Interviewer: What is the target, and where does the binder sit?

Designer: The target is the TnpV protein from Bifidobacterium. A 63-residue minibinder lies against a mostly helical site, where a small hydrophobic patch sits among charged side chains, many of them arginines. Every structure here, and every gain, loss or neutral effect, is computed rather than measured.

Interviewer: The target sequence is: MIGIHDFRSLEEYRQWLRMYRLFRDYPIDVIRSKGRERLPRVARHVNGEYYERLVRDWDAVLSDADPDRLRDVALEISQYGADMRQINPFKGIMSEEDRLQVIKDSRDEQRRVLSSAESLV

The starting binder, our first baseline, is: SEEEIINFMEEVFKKLKEKGLIEAESLESLSKDELNILLDFMSGYDYPDADPEDFLNVYREIK

Predicted structure:
């Protein structure tokens, strides 16, 4: 089961959760189209060979006809996956309401974990 | 512009506070977690003349 403990921070968990819900609830063609539109802007703002390689990786999966490839890369549980999500090109797709729900649910999960840990003390 | 970013940041702050997701009384009193929530929510909008670094820089000026 994927949860908050699989991530180094609440922020990384929230970013993953938002990405998961994006691919669950929005059409893959919309996601792909927005990503292709915005990736040049992302490319102008990254620095260093590592992040330039990540931009090329986004370009490759956004150009791939297999929608499962794009989803799998976007949701990868790893430092690479977290780095890819940090520079993801999918702004402007998810509704305000859906983004608020991700924030609420991630905070609720953190509070549950912290509350459980405090009661064991 | 910087003024437009400040106004947007205030609008988002009020919205998050109305939803109970932020408890701080003002932008300059946000906790680190609350600032991360604010910036994360702002980054979800496709704001054509600003990126997340611009939002953070503007926040630093009001703090």

Each variant is made from the baseline, the best design so far, and compared with it. What happens with tryptophan in place of Phe41 and arginine in place of Tyr45?

Designer: Phe41, on the binder's second helix, rests against target Glu96, Arg99, Leu100 and Ile103. Tyr45, in the following loop, hydrogen-bonds to Glu96 and touches Arg99. The pair is predicted to diminish binding. No reliable pose emerges, so neither swap can be singled out.

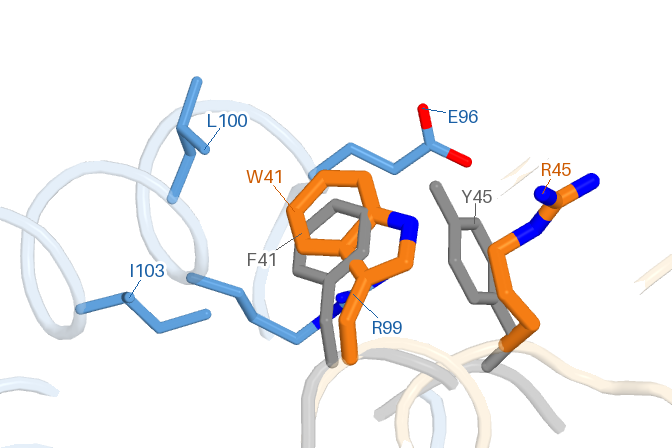
Tryptophan for Phe41 and arginine for Tyr45, with old side chains gray, new ones orange, and target Glu96, Arg99, Leu100 and Ile103 blue. Throughout, dashed lines are the polar contacts of just the one model drawn; some don't hold up in repeat predictions, and the text doesn't count them.

Interviewer: What about valine in place of Ile37?

Designer: This second-helix residue contacts target Ile103 and Arg107. Predicted binding holds level, so the baseline stays. The shorter valine keeps only Ile103, suggesting that the other contact is dispensable.

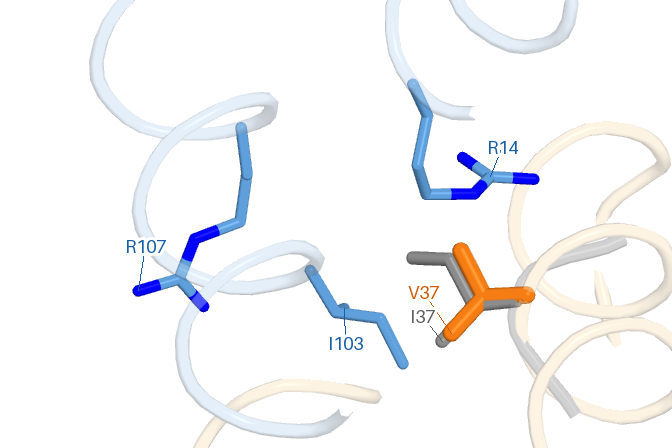
Valine in place of Ile37, near target Arg14, Ile103 and Arg107.

Interviewer: And that valine together with leucine in place of Asp49?

Designer: Asp49, in the loop, only grazes target Arg41. The combination is computed to be neutral. Valine again touches target Ile103, while leucine finds no lasting partner. Arg41 trades a backbone hydrogen bond with binder Pro48 for a salt bridge with Asp46, which may compensate.

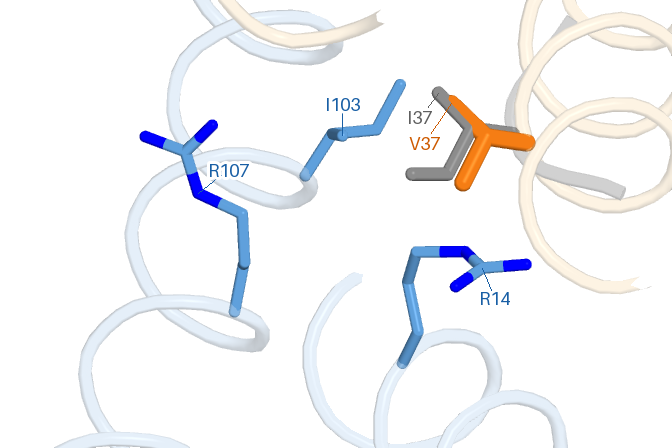
Valine in place of Ile37, with target Arg14, Ile103 and Arg107.

Interviewer: How does glutamine in place of Gly44 fare?

Designer: Gly44 ends the second helix, bonding backbone to backbone with target Gly92. The modelled interaction is about as strong as before. Glutamine hydrogen-bonds to target Arg18 and touches Arg99, but binder Phe41 loses some contacts, so gains and losses may cancel.

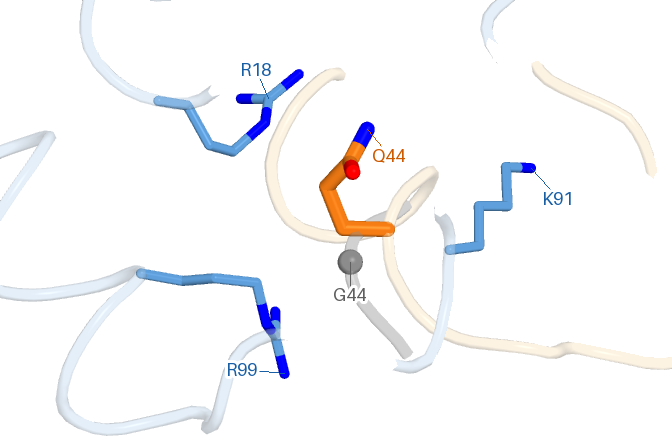
Glutamine in place of Gly44, near target Arg18, Lys91 and Arg99.

Interviewer: Glycine in place of Pro52?

Designer: Pro52, in the third helix, leans on target Lys91. The swap is predicted to leave binding much the same. Glycine gives up that contact, which apparently contributes little.

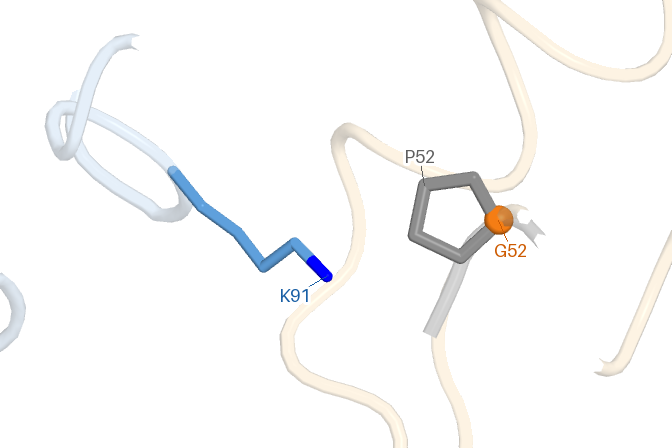
Glycine in place of Pro52, beside target Lys91.

Interviewer: What does phenylalanine in place of Tyr45 do?

Designer: It removes the hydroxyl from a residue that bonds to target Glu96 and touches Arg99. The computed effect is neutral. Phenylalanine only brushes those residues and Lys91, so the tyrosine's hydrogen bond seems unnecessary.

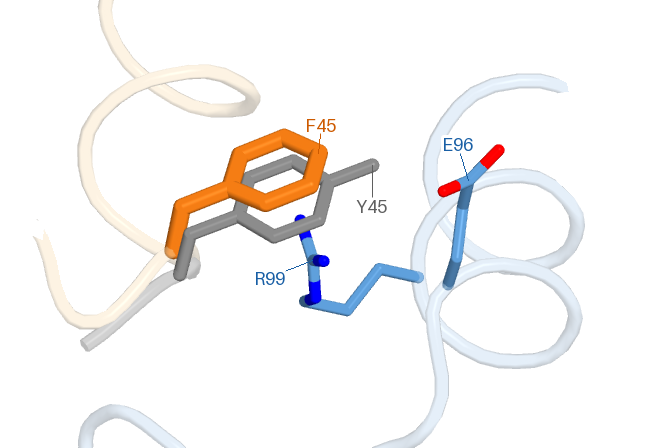
Phenylalanine in place of Tyr45, near target Glu96 and Arg99.

Interviewer: And phenylalanine in place of Tyr47?

Designer: This loop residue has a backbone hydrogen bond with target Arg41. Predicted binding hardly moves. Nearby contacts shuffle, but that bond survives, presumably because it needs no hydroxyl.

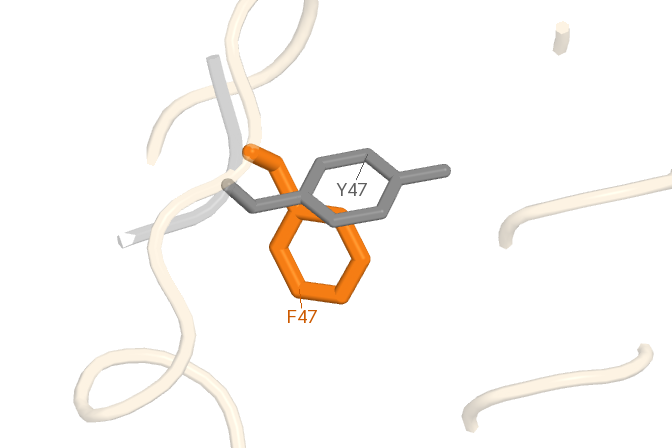
Phenylalanine in place of binder Tyr47.

Interviewer: Histidine in place of Asp51?

Designer: Asp51 hydrogen-bonds from the loop to target His45. The swap is computed to be neutral. The new ring lies against His45, perhaps making up for the lost bond.

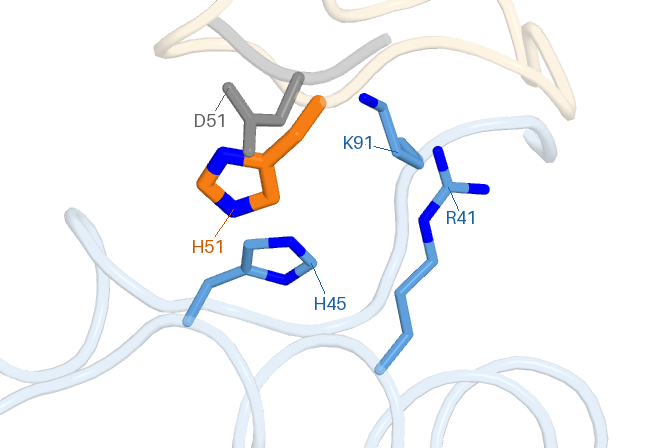
Histidine in place of Asp51, near target Arg41, His45 and Lys91.

Interviewer: What about threonine in place of Asp49?

Designer: The aspartate makes only glancing contact with target Arg41, and the modelled interaction holds steady after the swap. Threonine is just as loosely engaged, so there seems little to lose. The starting design remains the baseline.

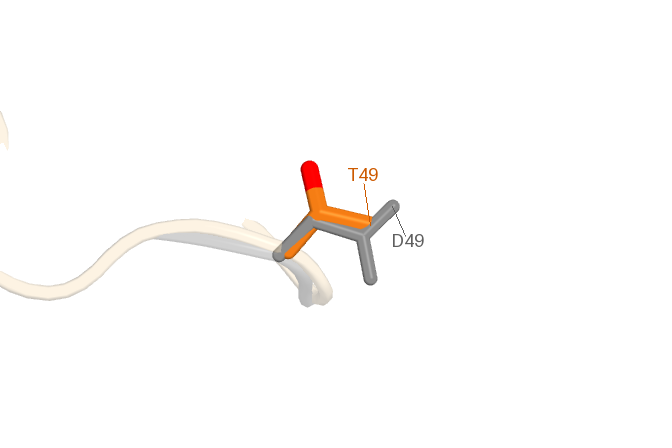
Threonine in place of binder Asp49.

Interviewer: How about glutamine in place of Asn36, with tyrosine in place of Phe41?

Designer: Asn36, on the second helix, skims target Glu11 and Arg14, while Phe41 covers the patch around Leu100 and Ile103. This variant is computed to be unfavorable. Glutamine gains a backbone hydrogen bond with Arg14, and the new tyrosine bonds to target Glu96, but it loses Arg99, and binder Tyr45 loses its own Glu96 bond. The added hydroxyl may disturb this corner, though the swaps aren't separated.

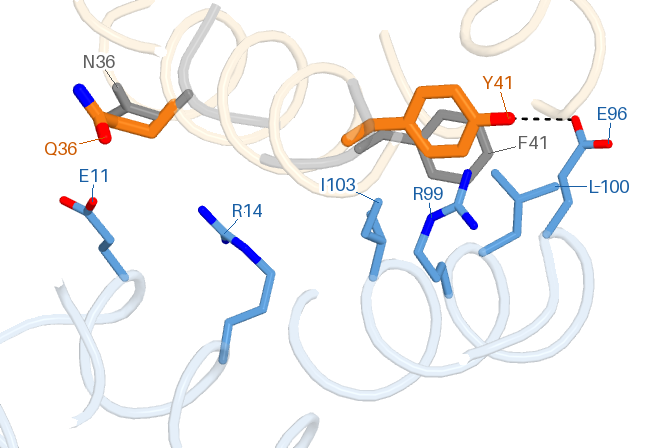
Glutamine for Asn36 and tyrosine for Phe41, near target Glu11, Arg14, Glu96 and Arg99.

Interviewer: And arginine in place of Leu21?

Designer: Leu21, in the loop after the first helix, nestles against target Ile103 and Lys104, with a backbone hydrogen bond to Arg107. The swap is predicted to diminish binding sharply. No dependable pose remains. It probably both removes hydrophobic packing and pushes positive charge toward positive neighbors.

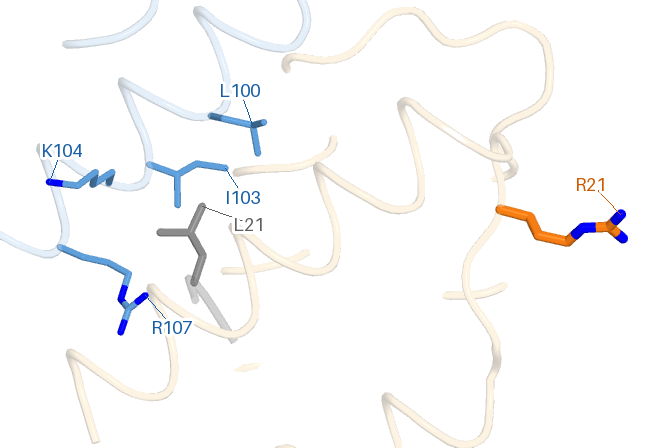
Arginine in place of Leu21, overlaid on the earlier pose, with target Leu100, Ile103, Lys104 and Arg107.

Interviewer: What about lysine in place of Glu10, with aspartate in place of Glu34?

Designer: These sit on the first and second helices respectively, and neither has a steady target partner. The modelled interaction gets stronger, and this becomes the baseline. Lys10 makes no lasting contact, but Asp34 forms a salt bridge with target Arg107. Binder Asp33 also engages target Leu10 and Gln110, and binder Gly20 bonds to Arg111. The shorter acid may place its charge better, though the credit belongs to the pair.

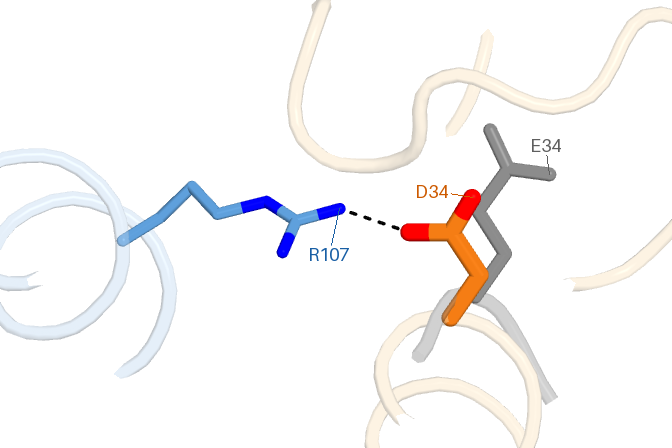
Aspartate in place of Glu34, beside target Arg107.

Interviewer: Alanine in place of Pro48?

Designer: In this baseline, the loop proline scarcely reaches target Arg41. Predicted binding is essentially unchanged. Alanine has no steady contact, while binder Asp49 picks up a backbone bond with Arg41, suggesting an adaptable loop.

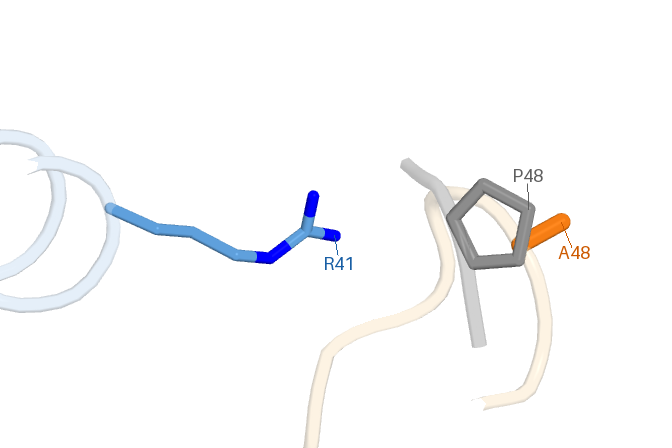
Alanine in place of Pro48, near target Arg41.

Interviewer: How does leucine in place of Lys15 fare?

Designer: Lys15 forms a salt bridge from the first helix to target Glu96. The computed effect is neutral. Leucine merely brushes Glu96, so the bridge may be worth little, as is common where water competes for the charges.

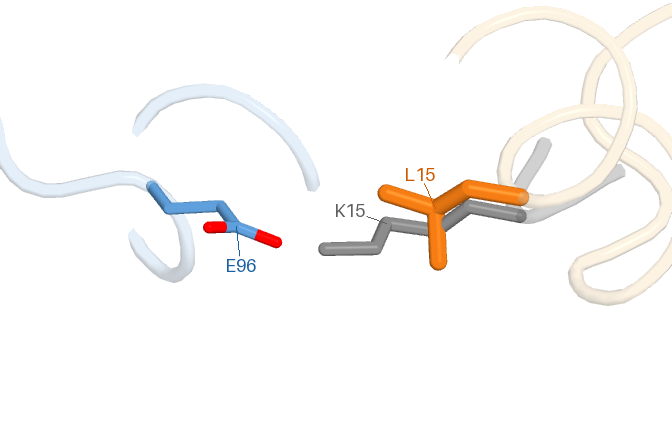
Leucine in place of Lys15, near target Glu96.

Interviewer: And threonine in place of Asn36?

Designer: Asn36 now touches and hydrogen-bonds to target Glu11, with a backbone bond to Arg14. The modelled interaction stays level. Threonine loses only the Glu11 hydrogen bond, and what remains appears sufficient.

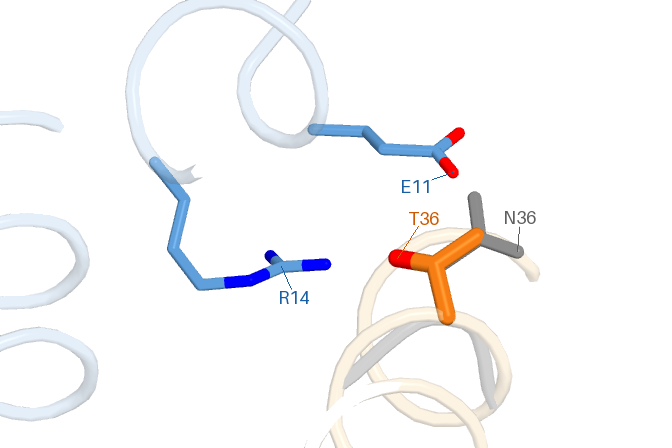
Threonine in place of Asn36, near target Glu11 and Arg14.

Interviewer: Leucine in place of Phe41?

Designer: The ring still contacts target Glu96, Arg99, Leu100 and Ile103. This swap is predicted to boost binding and joins the baseline. Leucine keeps all but Glu96, including the backbone bond to Arg99, and binder Asp49 gains a salt bridge with target Arg41. A smaller hydrophobic side chain may fit the patch better. That agrees with the tryptophan and tyrosine variants, although both carry another swap.

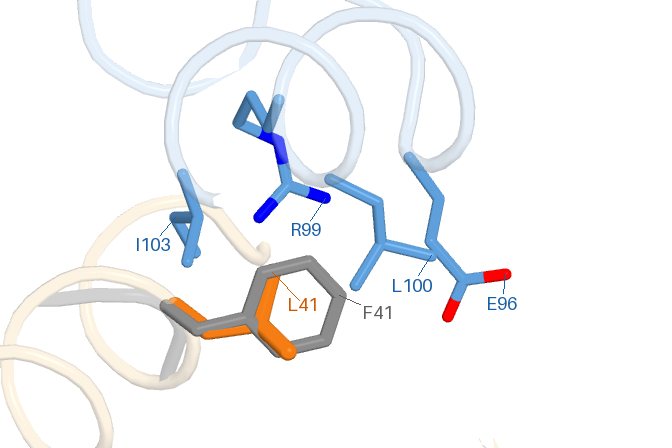
Leucine in place of Phe41, with target Glu96, Arg99, Leu100 and Ile103.

Interviewer: What about isoleucine in place of Leu39?

Designer: Leu39 is on the second helix, without steady target contact. The swap is computed to be favorable and is carried forward. Isoleucine has no steady contact either, though binder Asp51 gains a salt bridge with target Arg41. Altered packing within the binder might shift the loop, but the contacts don't establish why.

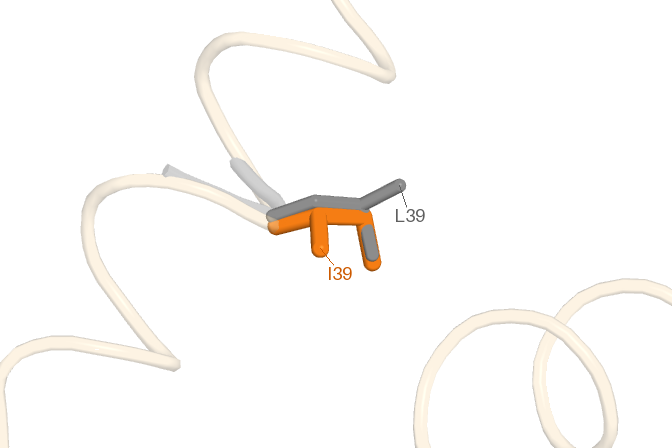
Isoleucine in place of binder Leu39.

Interviewer: And phenylalanine in place of Leu16?

Designer: Leu16, on the first helix, just grazes target Leu100. The modelled interaction gets much weaker, so leucine stays. The ring does press against target Glu96 and Leu100, but binder Gly20 loses target Arg111, and binder Asp33 loses target Leu10 and Gln110. Extra bulk may lever the binder away from that end of the site.

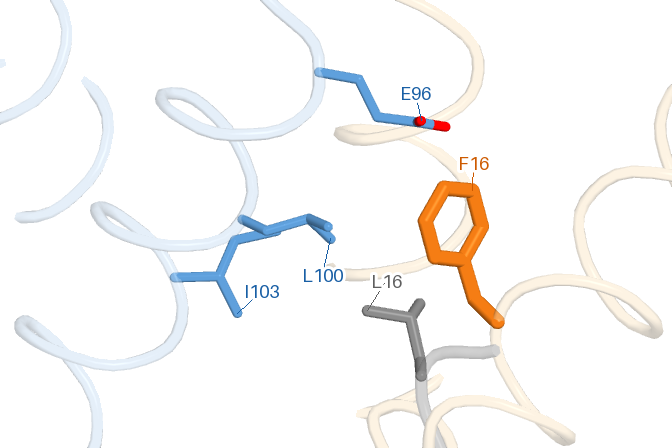
Phenylalanine in place of Leu16, near target Glu96, Leu100 and Ile103.

Interviewer: What does asparagine in place of Asp34 do?

Designer: It keeps the size of the residue paired with target Arg107 but removes its charge. That is predicted to diminish binding, so aspartate stays. Asparagine still hydrogen-bonds to Arg107, and binder Glu23 takes up a salt bridge there, but binder Gly20 and Leu21 lose their backbone bonds to the target. Since the original glutamate makes no steady contact, both charge and length probably matter.

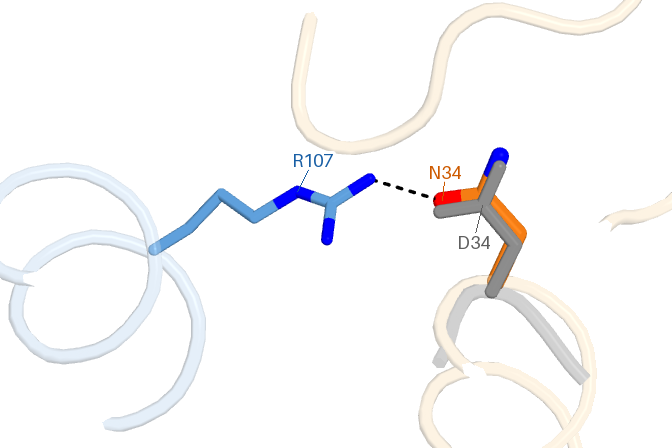
Asparagine in place of Asp34, beside target Arg107.

Interviewer: Which design comes out best overall?

Designer: The one carrying Lys10, Asp34, Ile39 and Leu41. Its predicted binding is far stronger than the starting design's, and its interface is modelled with confidence.

Its sequence is: SEEEIINFMKEVFKKLKEKGLIEAESLESLSKDDLNILIDLMSGYDYPDADPEDFLNVYREIK

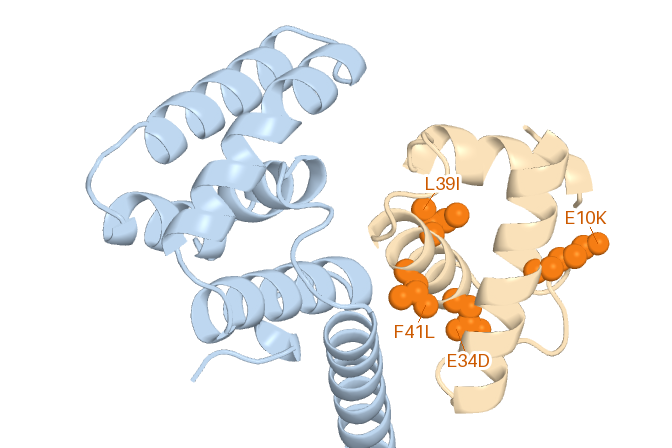
The whole final complex, with the target pale blue, the binder pale orange, and side chains that differ from the start as orange spheres.

Interviewer: So what does this target want from a binder?

Designer: The predictions favor moderately sized hydrophobic side chains on the patch around target Leu100 and Ile103: leucine at binder positions 21 and 41, and isoleucine or valine at 37. Away from direct contact, they prefer isoleucine at 39.

Around the patch, they favor acids facing the target's arginines. Binder Asp34 opposite Arg107 has the best support. Binder Asp40 pairs with target Arg14 and Arg18, though no variant tests it. Binder Asp49 and Asp51 pair with target Arg41 in the best design, but both tolerate replacement in the starting one, and their loop is generally forgiving.

The predictions argue against arginine at binder position 21, a bulky ring at 16 and loss of the charge at 34. Less certainly, they also disfavor larger or more polar rings at 41.